Designing a minibinder against a bacterial TM2 domain-containing protein

A tryptophan on a helix near the target's C-terminus was the centerpiece of this site, touched by all three helices of the starting binder. The target was a bacterial TM2 domain-containing protein, and the binder an 85-residue minibinder. All structures and binding effects described here were computed, not measured.

Target sequence: MSTVYILWIFGFTGAHRFYCGKPVSGTIYFFSLGIFGLGWLVDAFLVPKLYRDAPPFHSEGWVNRTLAWKFLTFLGIFGAHRMYLEKWLTGVLYLLTCGVFGLGYLYDFWTLDKQIIAANNFQWSGYLDRGGC

Starting binder sequence: SPAHLAKKVAKLRAKVHAIAKKAVKMLQADPDSPAAIKATIKTLRRLIRYSKKLIKESPDDPNSSFFGAYNLHNAKYFLAYVEAQ

Co-folded model of the target and the binder:
């Protein structure tokens, strides 16, 4: 639950709603700056409900979901979350282009959980390919 | 006998490795049909079972015990993910 409150600090982007599995309302917040700030402030009281209604997310893997979402929320325009996921080329691209003019930033709000799953699979695959070293 | 135990652990480690590689490939295919999801869950549960057995059979072999524990952790992680689909 504390992660949802932390992400709410940048909640005018809709980050806390994306994290809780509400990408449509998060997208509305992204383009409306939290519905002119009012919806953002109201969401401070709705965090427990958003957390309870969120789809269950499993235990943490090698790639920390909490840390990835914090990087996306607070430093995502610079590509920090992509650098954390070892996507250095696109991370640098985001740094140089302000998250490909903000649209890549929004795209990543929709897709970060899938990116996390893929990153954990890649690390597991690499371990197996090295024979478990 | 120690030789029989070492051979049993090596066989179990090879089994866990094969099932884990299969599970990784199934997850990379991104199963979205009910049949593919069910097959992935079955493979992950099988991997959990064999990984626990490897850990139990290898208390004096930290490499094999860690191999079992690492695969167990990943199998549980991805099982929770796939079951939420």
């Amino acid at each position: 639950m504390s992660t949802v409150y932390i992400l709410w600090i940048f909640g005018f982007t809709g980050a806390h709603r994306f994290y809780c599995g509400k990408p449509v309302s998060g997208t509305i917040y992204f383009f409306s700056l939290g519905i002119f700030g009012l919806g953002w402030l109201v969401d401070a009281f709705l965090v427990p409900k958003l957390y309870r209604d969120a789809p269950p997310f499993h235990s943490e893997g090698w790639v920390n979901r909490t840390l990835a979402w914090k990087f996306l929320t607070f430093l995502g325009i610079f590509g920090a979350h992509r650098m954390y996921l070892e996507k250095w080329l696109t991370g640098v691209l985001y740094l140089l282009t302000c998250g490909v003019f903000g649209l890549g930033y929004l795209y990543d709000f929709w897709t970060l959980d899938k990116q996390i799953i893929a990153a954990n699979n890649f690390q597991w695959s690499g371990y197996l390919d090295r024979g478990g070293c | 006998s120690p030789a029989h135990l070492a051979k049993k652990v090596a066989k179990l480690r090879a089994k866990v490795h094969a099932i884990a590689k299969k599970a990784v490939k199934m997850l990379q295919a991104d199963p979205d049909s009910p049949a593919a999801i069910k097959a992935t869950i079955k493979t992950l549960r099988r991997l959990i079972r064999y990984s626990k057995k490897l850990i139990k059979e290898s208390p004096d072999d930290p490499n094999s015990s860690f191999f079992g524990a690492y695969n167990l952790h990943n199998a549980k992680y991805f099982l929770a993910y796939v079951e939420a689909q």

That tryptophan, Trp124, lay between Asn120 and Asn121 on one side and Tyr127 and Leu128 on the other. Binder helix 1 ran along these residues, while helix 3 also reached the target loop around Ser59. Each design was compared with the template, the best sequence so far, initially the starting binder.

H17K/Y77L/Y81F greatly reduced predicted binding. Binder His17 had hydrogen-bonded to the backbone of target Leu128, Tyr77 had lain along the loop and hydrogen-bonded to Asn120, and Tyr81 had rested against Ile117. Leucine lacks tyrosine's reach and hydroxyl, a plausible cost, but the variant could not be placed reliably.

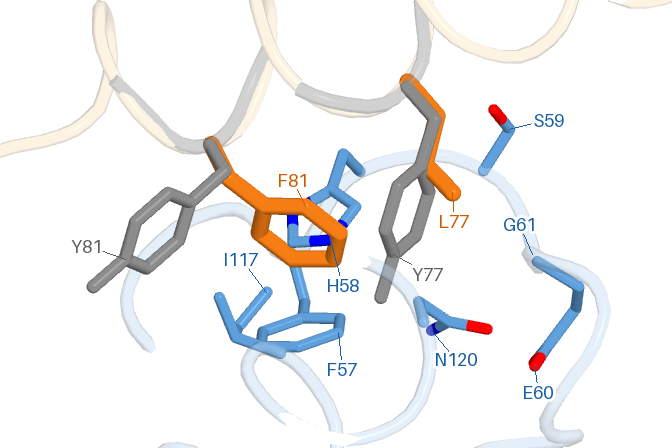
Y77L/Y81F overlaid on the template's pose near target Ser59, Ile117 and Asn120, with old side chains gray, new ones orange and target residues blue. In every panel, a dashed line is a polar contact in that particular model; the text goes by what most predictions agree on, which may be fewer bonds.

N71L/A75D/Y77F was predicted to destabilize the complex severely, leaving its geometry uncertain. Leucine could not reproduce the hydrogen bond from binder Asn71 to target Trp124, and phenylalanine lacked the hydroxyl of Tyr77. Asp75 also put a charge near the tryptophan, so any of these could have mattered.

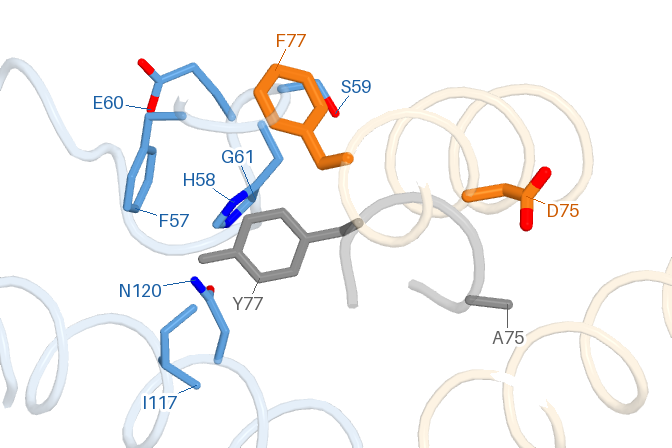
Y77F/A75D overlaid on the template's pose near target His58, Ser59 and Asn120.

With A20G/A75K, predicted binding fell sharply. Binder Ala20 had fitted against target Trp124 and Leu128, and Ala75 had grazed Trp124. No dependable arrangement emerged, perhaps because glycine removed a methyl group and loosened helix 1, or because lysine was too long.

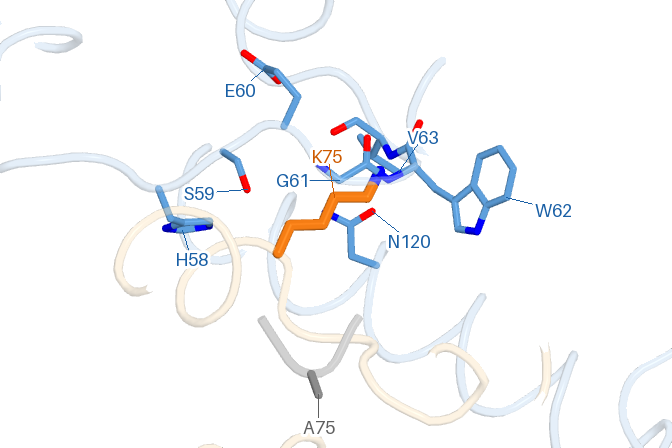
A75K overlaid on the template's pose near target Trp62 and Asn120.

N71F/F78W/A84L also reduced predicted binding greatly and left the binder's position unresolved. It removed the Asn71 hydrogen bond and enlarged binder Phe78, which had nestled against target Asn120, Asn121 and Trp124. Crowding was a possible cause, whereas Ala84 had made no lasting contact.

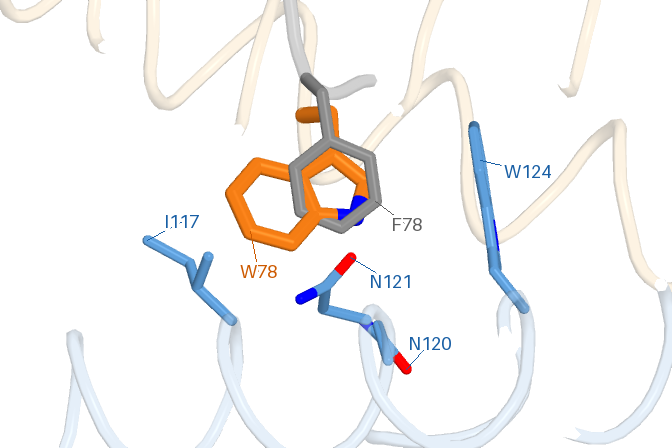
F78W beside target Asn120, Asn121 and Trp124.

Q28N/F78T was predicted to be strongly destabilizing, with no trustworthy model of the complex. Binder Gln28 had hydrogen-bonded to target Asn121, which the shorter asparagine might not reach. Threonine at 78 offered far less surface than the aromatic ring and suits helices poorly.

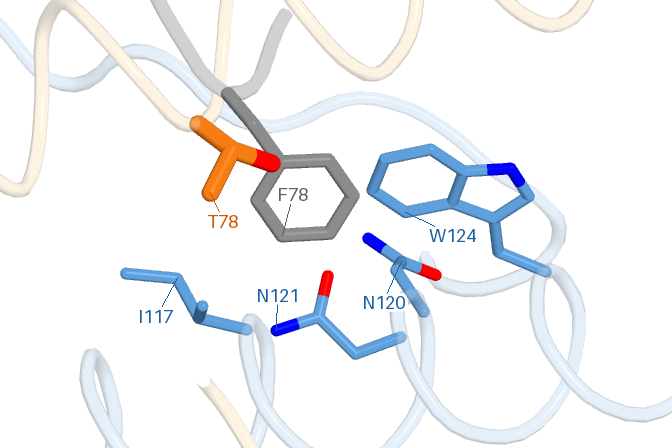
F78T beside target Asn120, Asn121 and Trp124.

Y70T/A80D greatly improved predicted binding and became the template. In helix 3, Tyr70 had touched target Trp124 and Tyr127, and threonine kept only Tyr127. Ala80 had leaned on target His58, whereas aspartate met Phe57 and hydrogen-bonded to both the side chain and backbone of Ser59. Binder Tyr77 and Tyr81 also gained contact with Phe57, while Phe66 drew away from Tyr127. A carboxylate accepts hydrogen bonds well and may have anchored the loop, although neither substitution was tested alone.

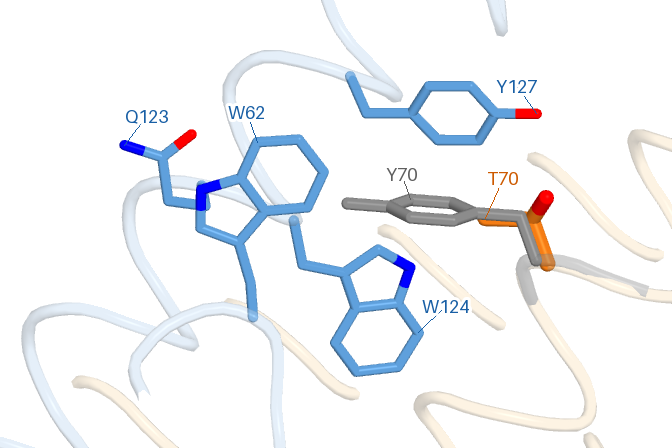
Y70T among target Trp62, Gln123, Trp124 and Tyr127.

R13K/N71D caused a large reduction in predicted binding, and no reliable pose was found. Binder Arg13 had hydrogen-bonded to the backbone of target Gly131, a bond the shorter lysine might miss. Aspartate preserved the shape of Asn71 but placed a negative charge against Trp124, probably where water could not easily reach it.

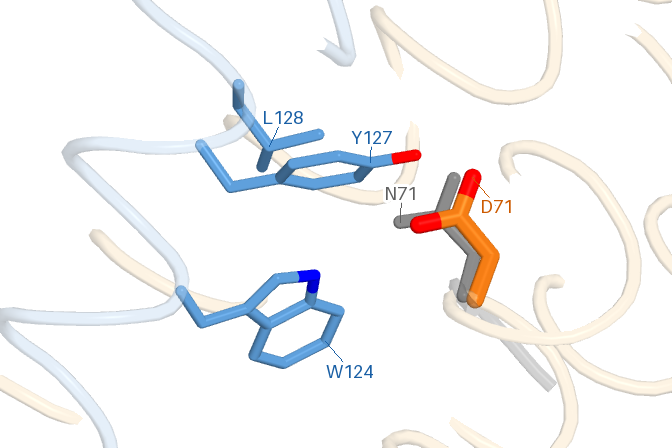
N71D overlaid on the template's pose near target Trp124, Tyr127 and Leu128.

For L27A/F78E, predicted binding was much reduced and the docking uncertain. Binder Leu27 had only brushed target Asn121 and Trp124. Replacing the Phe78 ring with a carboxylate seemed the likelier problem, since burying a charge is costly.

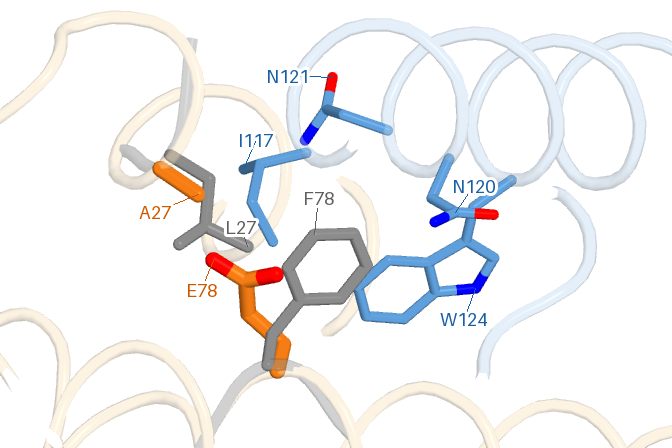
F78E/L27A overlaid on the template's pose near target Asn120, Asn121 and Trp124.

L5K/P31D/A35K improved predicted binding and was carried forward as the template. These positions, in helix 1, the following loop and helix 2, had no persistent target contact before or after. Direct contacts therefore did not explain the gain, though the added charges may have suited the binder's exposed surface.

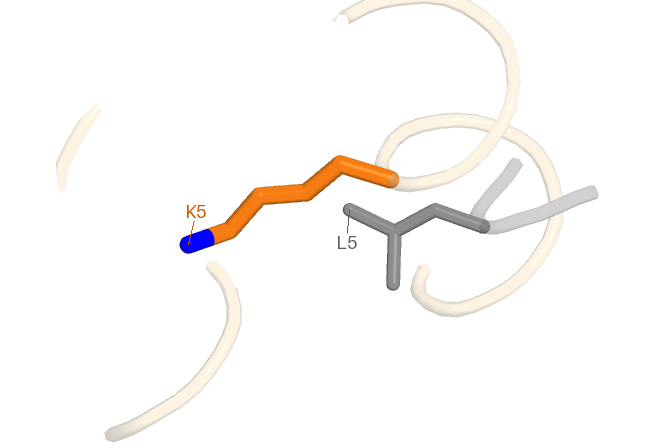
L5K, with no target residue close enough to draw.

R13K/K15R/T70Y was predicted to destabilize the complex. Lys13 lost the hydrogen bond to target Gly131, and position 15 stayed clear of the target. Binder Thr70 had by now been touching target Trp62 and Tyr127. Tyrosine gave up Trp62 but hydrogen-bonded to Gln123, and binder Phe66 regained Tyr127, so new contacts did not guarantee a better design. Because a pose survived with Lys13, N71D appeared the likelier cause of the earlier, larger loss.

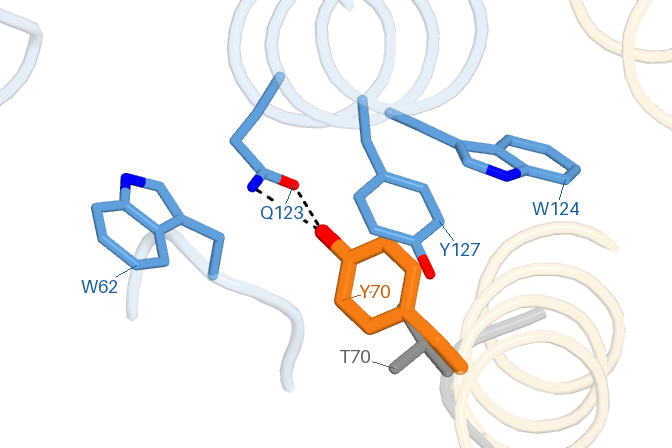
T70Y among target Trp62, Gln123, Trp124 and Tyr127.

H4Y/N63D left predicted binding essentially unchanged, and the template was retained. Neither binder position engaged the target with either side chain, which probably explained the tolerance.

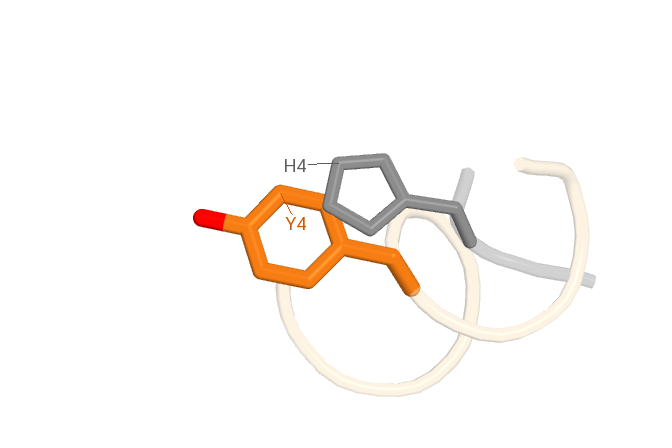
H4Y, with no target residue close enough to draw.

Predicted binding dropped steeply with R13P/D80M, which could not be docked convincingly. Proline removed the side chain that reached target Gly131 and probably distorted helix 1. Methionine could not replace the hydrogen bonds from binder Asp80 to target Ser59.

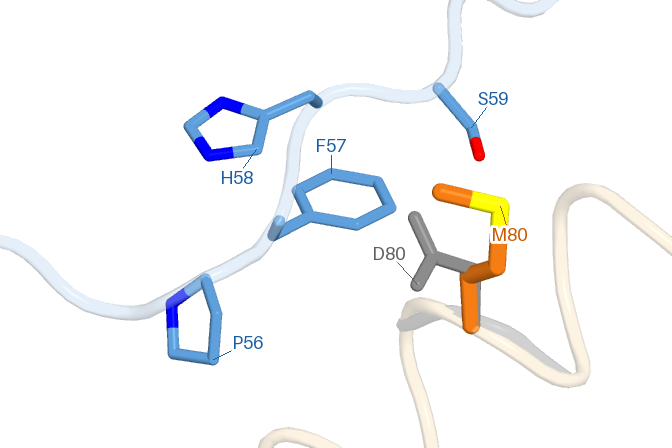
D80M overlaid on the template's pose near target Phe57, His58 and Ser59.

R13N/L44Y/F66Y was predicted to destabilize the complex greatly, leaving no clear binding mode. Asparagine was probably too short to reach target Gly131. Binder Leu44 and Phe66 had only skimmed target Trp124 and Tyr127, respectively, but larger tyrosines could have disturbed the helical bundle.

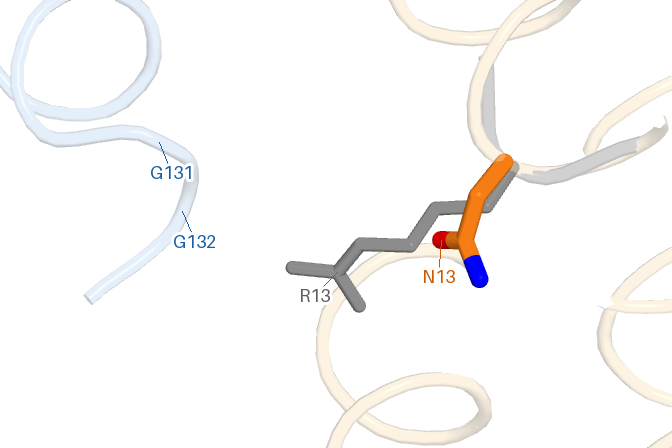
R13N overlaid on the template's pose near target Gly131 and Gly132.

F66V/N74I/A75K reduced predicted binding by a wide margin and gave no credible pose. Binder Asn74 had sat against target Trp124, with Ala75 at its edge, and Phe66 was peripheral. Branched isoleucine and long lysine may have fitted poorly beside the indole ring.

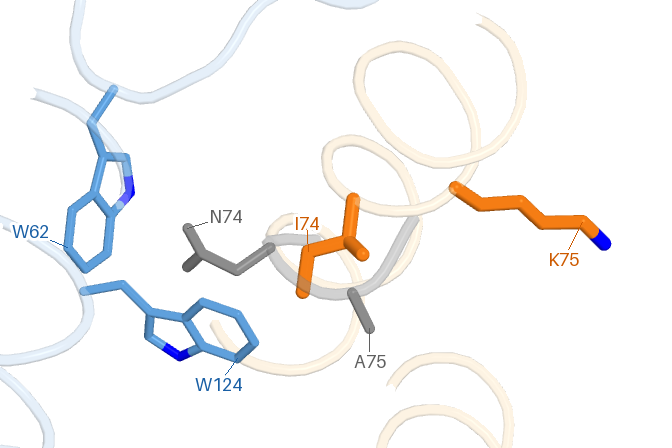
N74I/A75K overlaid on the template's pose near target Trp62 and Trp124.

With K76E/E83L, predicted binding was about the same, so the template stood. Neither helix 3 position held onto the target before or after. A contact between binder Ala84 and target Pro56 disappeared without evident cost.

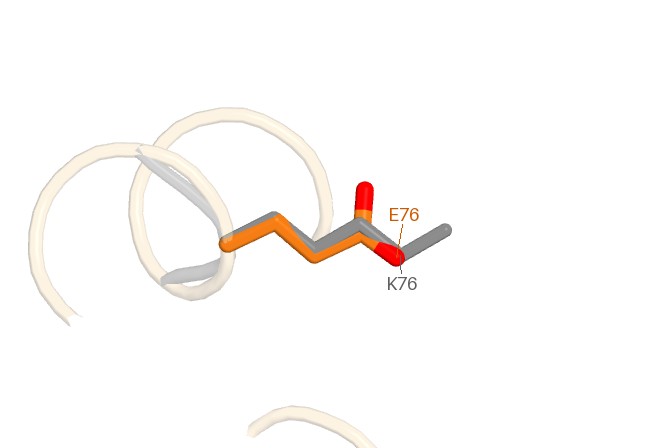
K76E, with no target residue close enough to draw.

Y77L/F78D/Y81I greatly reduced predicted binding, and the binder's placement became uncertain. It removed the aromatic rings that had covered target Phe57, Ile117, Asn120, Asn121 and Trp124. Smaller side chains, one of them charged, probably could not fill that space.

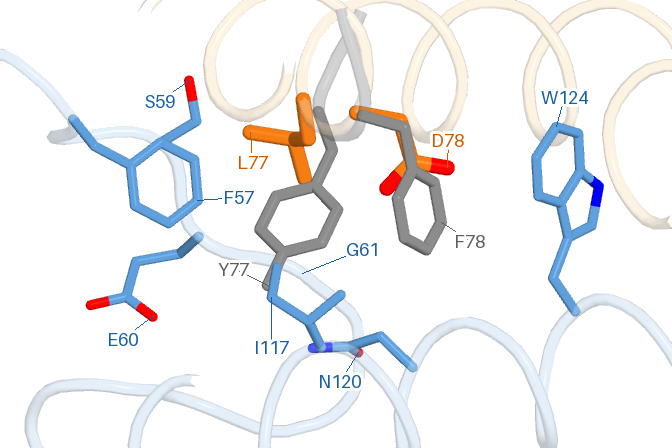
Y77L/F78D overlaid on the template's pose near target Phe57, Ile117, Asn120 and Trp124.

N74M/A75M/F78W was likewise predicted to be severely destabilizing, without a dependable pose. Every substitution enlarged a binder side chain at or near target Trp124, suggesting that there was little room for extra bulk.

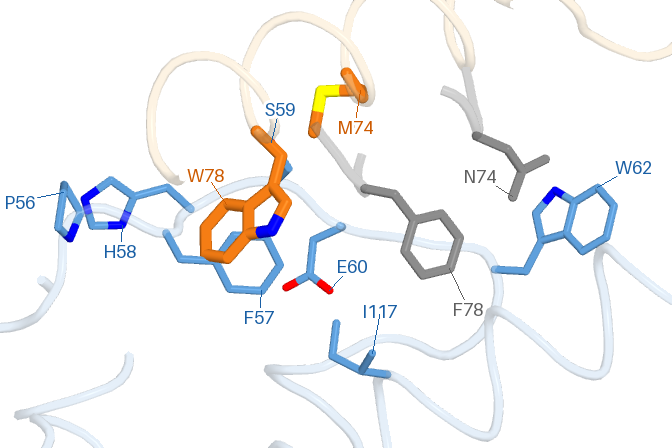
F78W/N74M overlaid on the template's pose near target Phe57, Trp62 and Ile117.

The best design overall combined Y70T/A80D with L5K/P31D/A35K, and its predicted binding was greatly improved over the start. Its confidently modelled interface also showed a salt bridge from binder Asp30 to target Lys114, while the original one from binder Lys21 to target Asp129 was absent.

Final binder sequence: SPAHKAKKVAKLRAKVHAIAKKAVKMLQADDDSPKAIKATIKTLRRLIRYSKKLIKESPDDPNSSFFGATNLHNAKYFLDYVEAQ

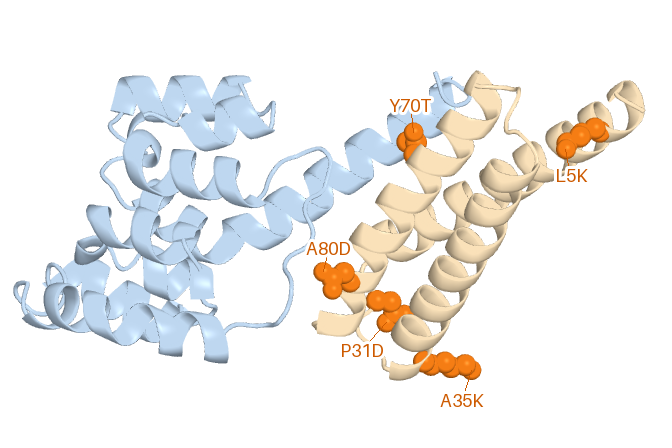
The final complex, with the target pale blue, the binder pale orange and side chains that differ from the start as orange spheres.

The predictions favored a close, uncharged fit around target Trp124, supplied by binder Ala20, Val24, Leu47, Asn74 and Phe78, with a hydrogen bond from Asn71. At the target loop, they favored aromatic Tyr77 and Tyr81 spanning Phe57 and Ile117, with Tyr77 bonding to Asn120 and Asp80 accepting hydrogen bonds from Ser59. The best design also kept a small threonine at 70 and Phe67 against target Tyr127, while binder Arg13, His17 and Gln28 provided hydrogen bonds to target Gly131, Leu128 and Asn121.

Since substitutions always came in groups, these preferences remained inferences for any single position. The predictions argued against adding charge or bulk beside Trp124, replacing Phe78, Tyr77 or Arg13, and putting glycine or proline into helix 1. Positions away from the interface were the most forgiving.